# Fitting a minibinder to a charged helical face

The chemical problem at this site was one of mixed character. On a nucleotidyltransferase from Candidatus Jorgensenbacteria, a largely helical surface placed small hydrophobic patches among arginines and other polar side chains, so a binder had to cover the former without stranding the latter. All structures and binding effects here were computed, and however plausible, remain unmeasured predictions.

Target: MLCQAYLIRIKNHWRVLKEVMAVEPTPINKDSAIQRFELTYELAWKSTKAYLLREKDVIAPTPRDSFLEAFRARIIKDNPGWIKMGRDRNITSHTYDENIADKVYENIKGYIVLFEELKNAIEK

Starting 93-residue binder: SKLEELIEELAEELIEDAEDILENPMPGAVKVFFEDFDVEALAEVFFKSKKVYKKFIKKLKKLAKKYGKYGKLIKKFIKRVKKAYKKYIKKLQ

This is the structural model for those sequences.
Amino acid sequence: MLCQAYLIRIKNHWRVLKEVMAVEPTPINKDSAIQRFELTYELAWKSTKAYLLREKDVIAPTPRDSFLEAFRARIIKDNPGWIKMGRDRNITSHTYDENIADKVYENIKGYIVLFEELKNAIEK
Amino acid sequence: SKLEELIEELAEELIEDAEDILENPMPGAVKVFFEDFDVEALAEVFFKSKKVYKKFIKKLKKLAKKYGKYGKLIKKFIKRVKKAYKKYIKKLQ
Repeated sequence: MLCQAYLIRIKNHWRVLKEVMAVEPTPINKDSAIQRFELTYELAWKSTKAYLLREKDVIAPTPRDSFLEAFRARIIKDNPGWIKMGRDRNITSHTYDENIADKVYENIKGYIVLFEELKNAIEK
Repeated sequence: SKLEELIEELAEELIEDAEDILENPMPGAVKVFFEDFDVEALAEVFFKSKKVYKKFIKKLKKLAKKYGKYGKLIKKFIKRVKKAYKKYIKKLQ
């Protein structure tokens, strides 16, 4: 049930994130896209955590642990983007710098591909 | 029960997600949120608690009134959820 609940939300947020990334990148739209990325990231690691516990009997208490254990269980491929997205998530919550926001925004297209990989793997 | 608590938590989070997208609408995003939503998966969850399902529908109706510009879109979503819920119940009979 917990994994199914997260899967419902991550599928929806993933579709929305793709749509907002197709919108003209005004400062307001970039901020909205970054907020959508942050929500999707939270759902991604929490859904991974729930999946690992239910399906693999593995406890992964942090975002980093969730993606590391997912890689060890061959749910996702080894990609530096999983670590990089965690850094981007942390930076956007601690800074008011437009240049940093622009760099994070540029990275989101690559992260969408990783979210798709994860969503499909958890879906079975 | 723990199961009903999880279902209620999902329903509350979905209402919050909908409110968030409606407060700061981006071109196409509101439409994608409601039209492409997997209502079949949602119905399977809500079958397990009719109480939470009814509460969720009531809250969606309030959103349709509050965000009148998107009222038709939200009302269509409500119909899709209800149709999927009824279809799922009939499947089990």

A script chose the edits, always to the binder. Each mutant was built on and compared with the template, meaning the best design up to then.

## The binder's loops and flanking helices

The first mutant combined p.Met26Leu, p.Phe33Tyr and p.Phe37Gln. Met26 had touched target Val20, Val23, Asn29 and Ser32; Phe33, target Asn12 and Val16; and Phe37, target Ile8 and Asn12. Under these edits, predicted affinity went down. Leu26 reached only Val20, Tyr33 lost a backbone hydrogen bond to Asn12, and Gln37 hydrogen-bonded to Asn12 but left Ile8. Reduced hydrophobic coverage may have contributed.

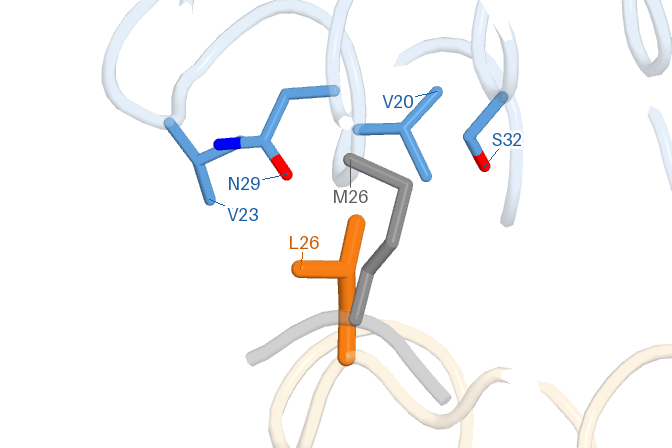
Position 26 in p.Met26Leu beside target Val20, Val23, Asn29 and Ser32, with the old side chain gray, the new one orange and target residues blue. Dashes in these pictures mark polar contacts in a single prediction; the description keeps to bonds found in a majority of the models.

Next, p.Asp20Tyr replaced a salt-bridge partner of target Arg36, and p.Val45Tyr replaced a residue lying against target Met1 and Gln4. The pair rendered the binder far less sticky in the prediction, with no dependable docking. Lost charge pairing or crowding by either ring could have been responsible.

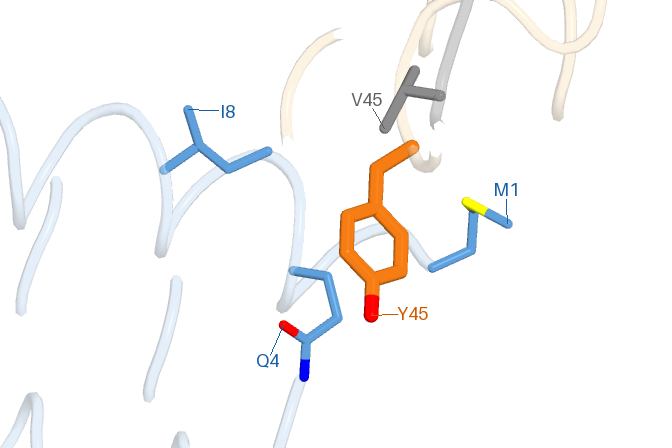
The p.Val45Tyr edit beside target Met1, Gln4 and Ile8.

Leu6 had rested on target Met1, while Leu42 only grazed target Ile8. Introduced together, p.Leu6Pro and p.Leu42Phe gave a badly compromised computed affinity. Pro6 made no lasting contact, Phe42 still only grazed Ile8, and binder Leu10 and Glu13 stopped packing against target Arg9. Proline, which cannot donate a backbone hydrogen bond, plausibly distorted helix 1.

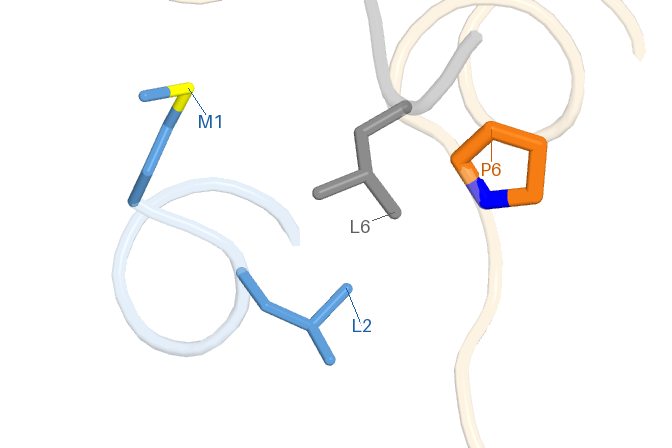
The p.Leu6Pro edit near target Met1 and Leu2.

## Around the target's arginines

Binder Glu13 and Asp17 both formed salt bridges to target Arg9, and Asp17 also touched target His13. Under p.Glu13Gly and p.Asp17Glu, predicted affinity fell steeply and the complex became uncertain. Glycine removed a carboxylate and tends to weaken helices, while the longer glutamate may have misplaced the remaining charge.

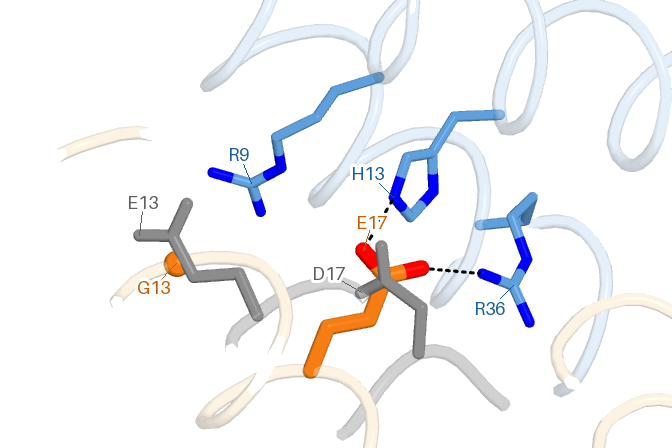
The p.Glu13Gly and p.Asp17Glu edits with target Arg9, His13 and Arg36.

Another mutant paired p.Phe33Tyr, at the contact with target Asn12 and Val16, with p.Asp36Asn, where aspartate hydrogen-bonded to target Arg15 through backbone. These left the binder less sticky in the model. Asn36 kept that bond and packed against Arg15, while Tyr33 again lost its bond to Asn12. The added hydroxyl, or the missing negative charge beside an arginine, might have explained the decline.

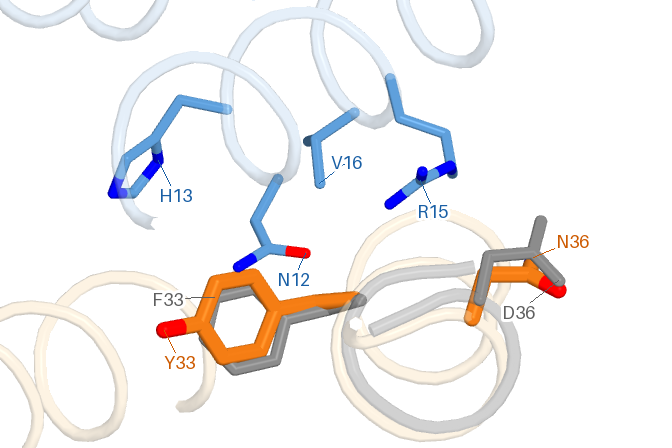
The p.Phe33Tyr and p.Asp36Asn edits with target Asn12, His13, Arg15 and Val16.

The edits p.Leu10Met and p.Asp36Leu changed a leucine lying on target Ala5 and Arg9, and that same neighbor of target Arg15. Expected affinity was severely compromised, and no reliable binding mode emerged. Leucine would have offered Arg15 no charge partner, and flexible methionine may have fitted less snugly.

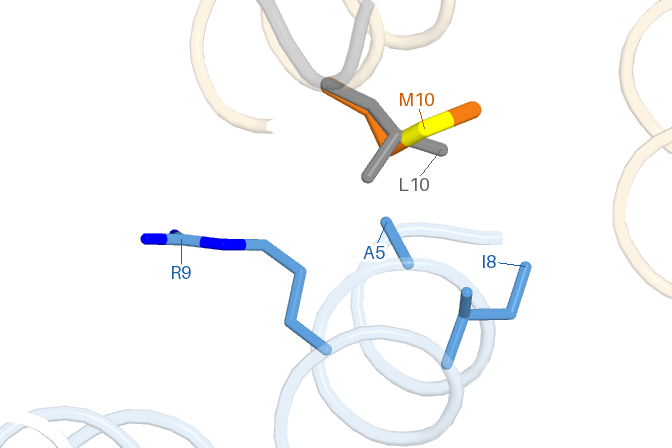
The p.Leu10Met edit beside target Ala5, Ile8 and Arg9.

Then came p.Ile21Asn, p.Phe37Ser and p.Leu42Phe. Ile21 had brushed target Val16 and Arg36, Phe37 had covered target Ile8 and Asn12, and Leu42 had skimmed Ile8. Under this combination, modelled affinity dropped sharply, leaving the placement unresolved. Serine could hardly have replaced the ring's coverage, though the other edits may have disturbed the binder's own packing.

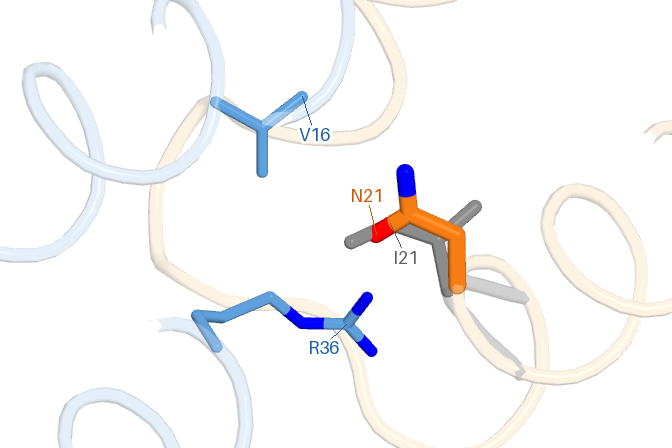
The p.Ile21Asn edit near target Val16 and Arg36, with the mutant laid onto the template's pose.

With p.Asp20Glu and p.Leu42Lys, the partner of target Arg36 grew longer and the leucine bordering target Ile8 became charged. The binder was predicted to be much less sticky and found no convincing orientation. Salt-bridge geometry may have mattered, or position 42 may have needed leucine to support the fold.

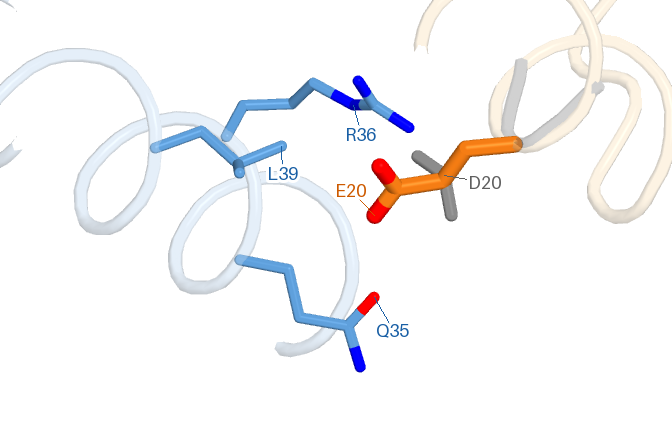
The p.Asp20Glu edit near target Gln35, Arg36 and Leu39, overlaid on the template's pose.

## The target's N-terminus

Binder Leu3 and Leu6 both lay against target Met1, and Met26 spanned target Val20, Val23, Asn29 and Ser32. Introduced into the binder, p.Leu3Glu, p.Leu6Glu and p.Met26Pro gave an improved predicted affinity, and this mutant became the template. Glu3 kept touching Met1, hydrogen-bonded to its backbone and formed a salt bridge with target Arg54. Glu6 met target Leu2, while Pro26 retained Val20 and Ser32. New polar contacts or a stiffer loop could have helped, but the edits were never separated.

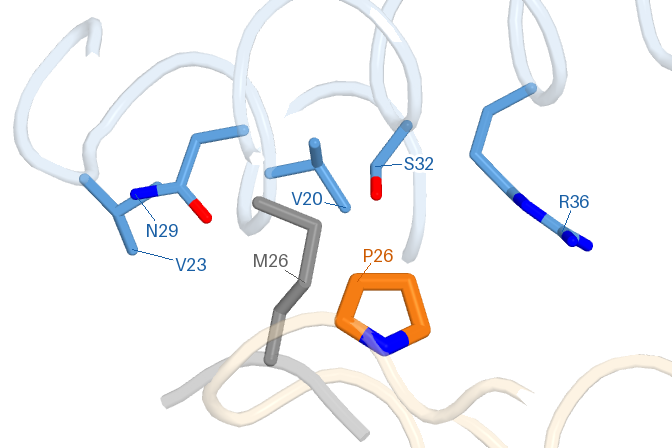
The p.Met26Pro edit with target Val20, Val23, Asn29, Ser32 and Arg36.

The following mutant carried p.Glu44Tyr and p.Lys48Arg, at positions that only brushed target Met1. Under these, computed affinity held about steady, and the template stayed. Tyr44 reached target Gln4 and Arg48 settled against Met1, while contacts elsewhere shifted both ways. Extra contact along this rim apparently bought little.

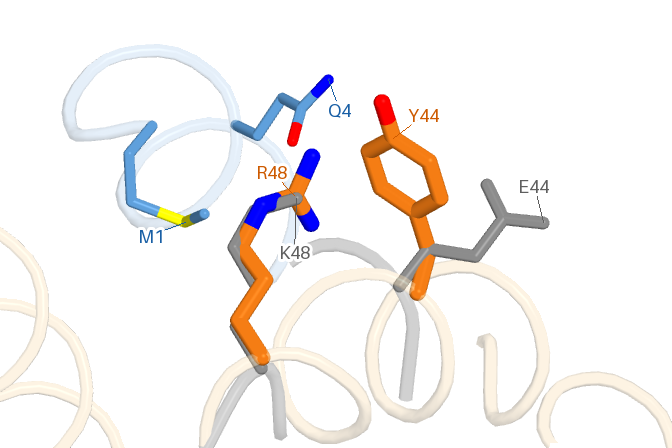
The p.Glu44Tyr and p.Lys48Arg edits with target Met1 and Gln4.

## Helix 2 and the patch around target Ile8

Binder Ile21 now touched target Arg36, and Val32 sat against target Arg15, Val16 and Glu19. Together, p.Ile21Lys and p.Val32Met made the binder far less sticky by prediction, without a trustworthy pose. Lysine would have put positive charge near Arg36, and methionine may have been too long for valine's space.

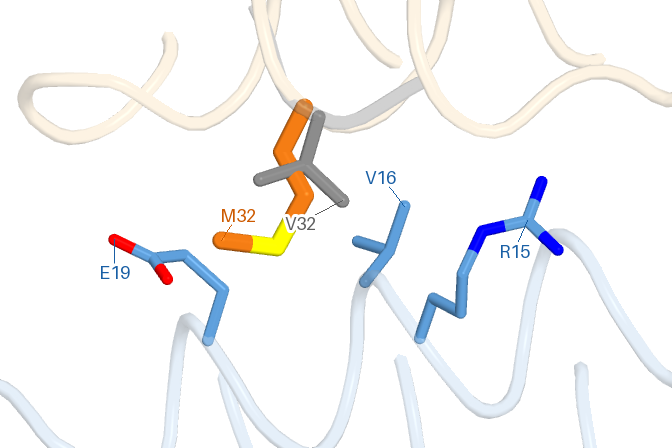
The p.Val32Met edit near target Arg15, Val16 and Glu19, superimposed on the template's pose.

The edits p.Leu14Asp, p.Asp36Glu and p.Phe37Thr altered, respectively, a glancing contact with target Arg9, the contact with target Arg15, and the ring over target Ile8 and Asn12. Predicted affinity was heavily compromised, and the docking was too uncertain to interpret. Losing large hydrophobic side chains at 14 and 37 could have hurt both fold and interface.

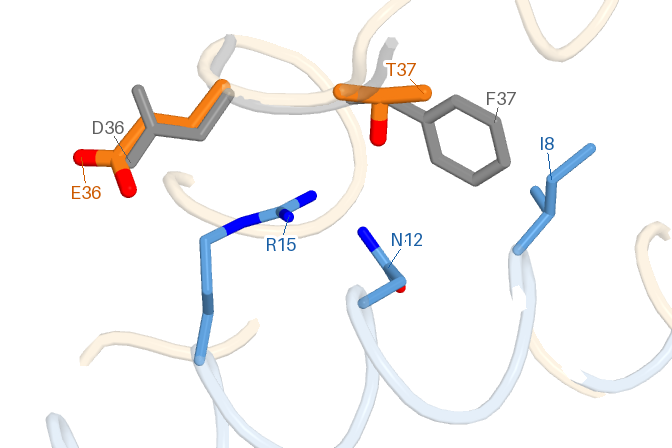
The p.Asp36Glu and p.Phe37Thr edits near target Ile8, Asn12 and Arg15, placed on the template's pose.

Binder Pro25 had no stable target contact, and Ala41 touched target Ile8. Under p.Pro25Ser and p.Ala41Glu, predicted affinity went up, and both edits entered the template. Ser25 grazed target Ser32 and Arg36. Glu41 kept Ile8 and formed a salt bridge with target Lys11, although it also approached the like-charged target Glu123. Either the charge pair or a relaxed loop might have contributed.

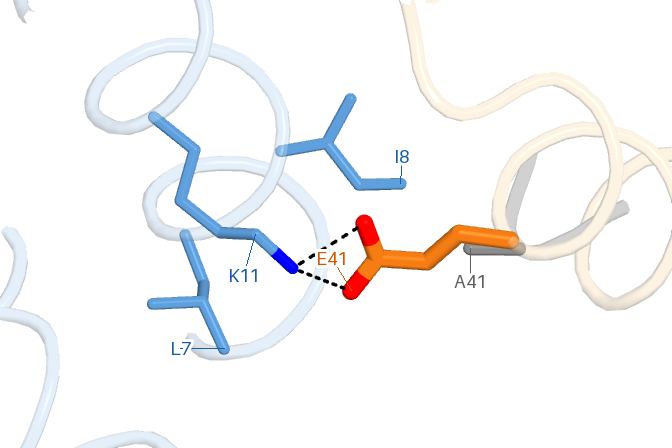
The p.Ala41Glu edit with target Leu7, Ile8 and Lys11.

Next were p.Pro26His, p.Phe33Tyr and p.Asp36Tyr, replacing residues that met target Val20 and Val23, Asn12 and Val16, and Arg15, respectively. They rendered the binder less sticky in the calculation. The old contacts survived, His26 added target Glu19, and Tyr36 packed on Arg15, so contacts alone did not explain the loss. Every mutant with Tyr33 had fared worse, though none carried it alone.

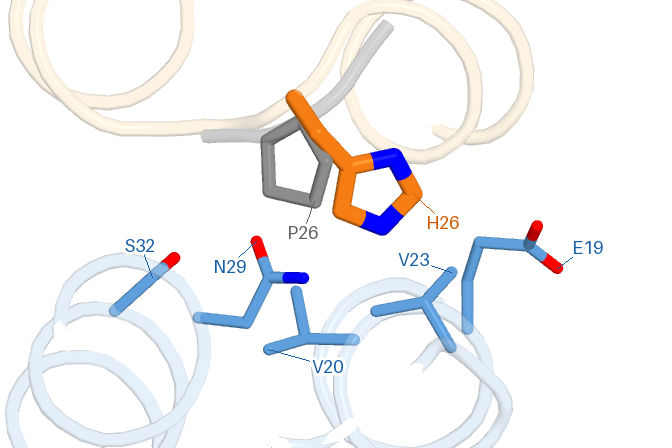
The p.Pro26His edit with target Glu19, Val20, Val23, Asn29 and Ser32.

Binder Gly28 scarcely reached target Glu19, while Glu41 engaged target Ile8 and Lys11 near Glu123. Introducing p.Gly28Glu and p.Glu41Ser gave a roughly conserved predicted affinity, so the template was unchanged. Glu28 packed against target Glu19 and Val23. Ser41 kept Ile8 but shed both the salt bridge and the like-charge neighbor. The bridge therefore seemed dispensable, unless changes at 28 masked its loss.

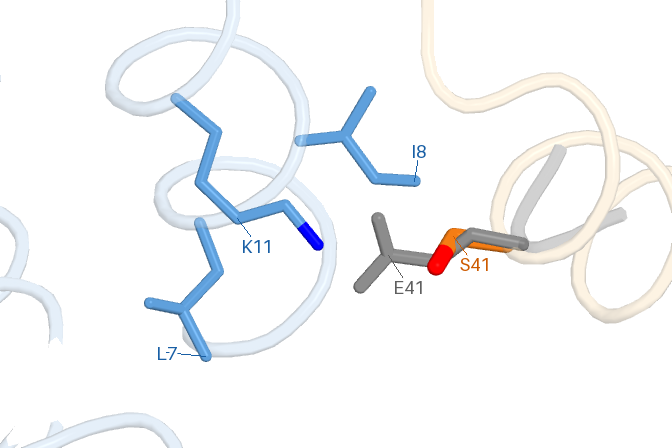
The p.Glu41Ser edit with target Leu7, Ile8 and Lys11.

## Helix 1 and the start of helix 2

The edits p.Glu13Asp and p.Asp17Leu altered both salt-bridge partners of target Arg9, with Asp17 by now also hydrogen-bonded to target His13. Under them, modelled affinity plunged and no credible complex remained. Shortening one acid and removing the other probably left Arg9 poorly paired.

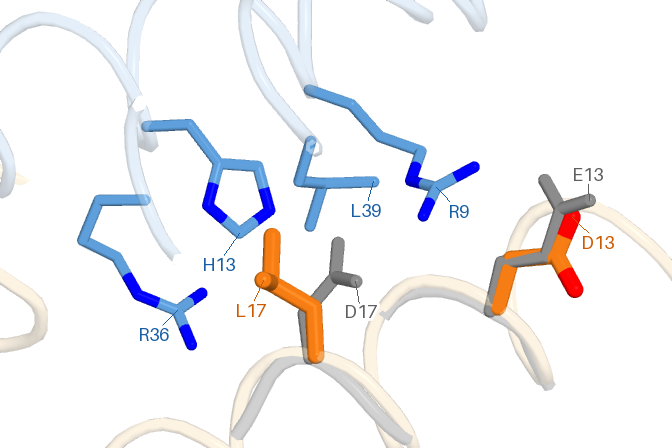
The p.Glu13Asp and p.Asp17Leu edits near target Arg9, His13, Arg36 and Leu39, mapped onto the template's pose.

Binder Ile7 lay on target Met1, and Gly28 still just skimmed target Glu19. The pair p.Ile7Leu and p.Gly28Gln rendered the binder stickier in the prediction and was carried forward. Leu7 kept Met1, Gln28 packed against target Glu19 and Val23, and binder Leu10 shifted from target Arg9 toward Met1 and Leu2. Glutamine may have supplied packing without putting negative charge beside Glu19, although leucine's better helix-forming tendency could also have helped.

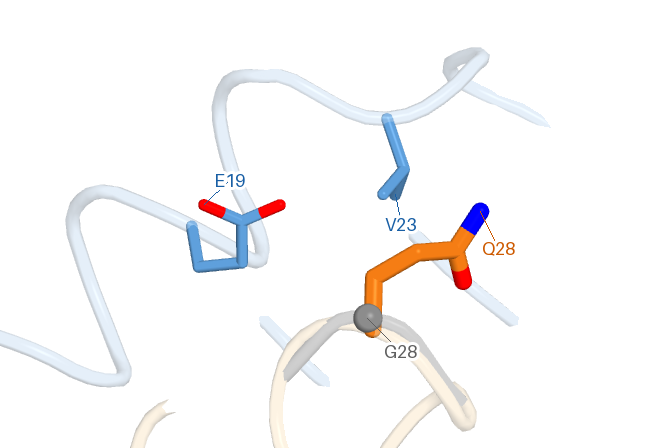
The p.Gly28Gln edit with target Glu19 and Val23.

Another mutant combined p.Asn24Tyr, p.Val32Asn and p.Glu41Tyr. Asn24 had a backbone hydrogen bond with target Ser32, Val32 touched target Arg15 and Glu19, and Glu41 engaged target Ile8 and Lys11. Computed affinity was greatly compromised, with no well-defined pose. Since serine had been tolerated at 41, tyrosine's bulk was a likelier problem there than lost charge, but the other edits were equally suspect.

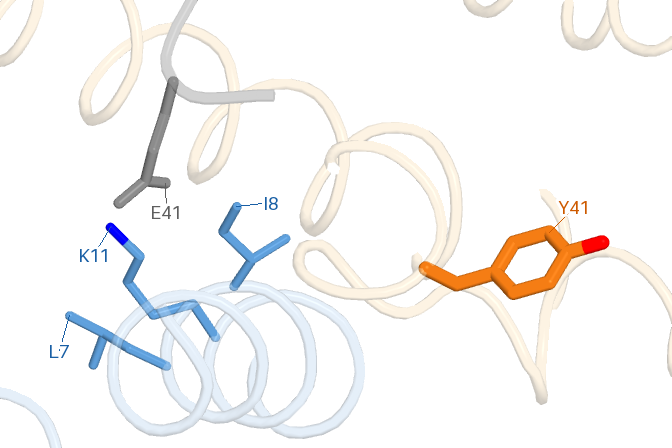
The p.Glu41Tyr edit near target Leu7, Ile8 and Lys11, set onto the template's pose.

## What this target wants

The best design carried p.Leu3Glu, p.Leu6Glu, p.Ile7Leu, p.Pro25Ser, p.Met26Pro, p.Gly28Gln and p.Ala41Glu. It had a confidently modelled interface and was predicted to bind far better than the start.

Final binder: SKEEEELEELAEELIEDAEDILENSPPQAVKVFFEDFDVEELAEVFFKSKKVYKKFIKKLKKLAKKYGKYGKLIKKFIKRVKKAYKKYIKKLQ

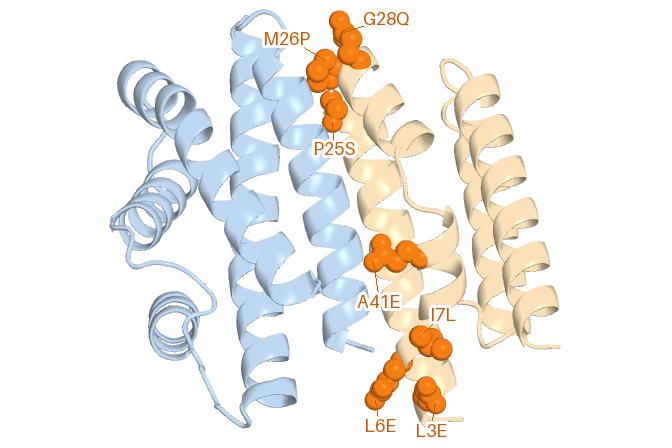
The final complex, with the target pale blue, the binder pale orange and side chains that differ from the start as orange spheres.

Because edits always came in groups, the lessons for single positions remained inferences. The predictions favored keeping the acidic stripe on binder helix 1: Glu13 and Asp17 for target Arg9, and Asp20 for target Arg36. Binder Asp36 was likewise best left beside target Arg15. Even swaps between aspartate and glutamate at these positions appeared only in poorer mutants.

Between the charges, the predictions favored hydrophobic coverage: binder Leu7 and Leu10 at the target's N-terminus, Phe33 over target Asn12 and Val16, Phe37 and Val45 on target Ile8, and compact Val32 against target Arg15 and Glu19. The gains came with edits around the edges, including acids at binder positions 3 and 6, Ser25 and Pro26 in the loop, and neutral Gln28 beside target Glu19. Binder position 41 accepted alanine, serine or glutamate.

On the binder, the predictions argued against proline or glycine within helix 1, small or polar replacements for Phe37, tyrosine at 33, 41 or 45, and changes to Ile21 or Leu42, which touched the target only modestly but may have supported the fold.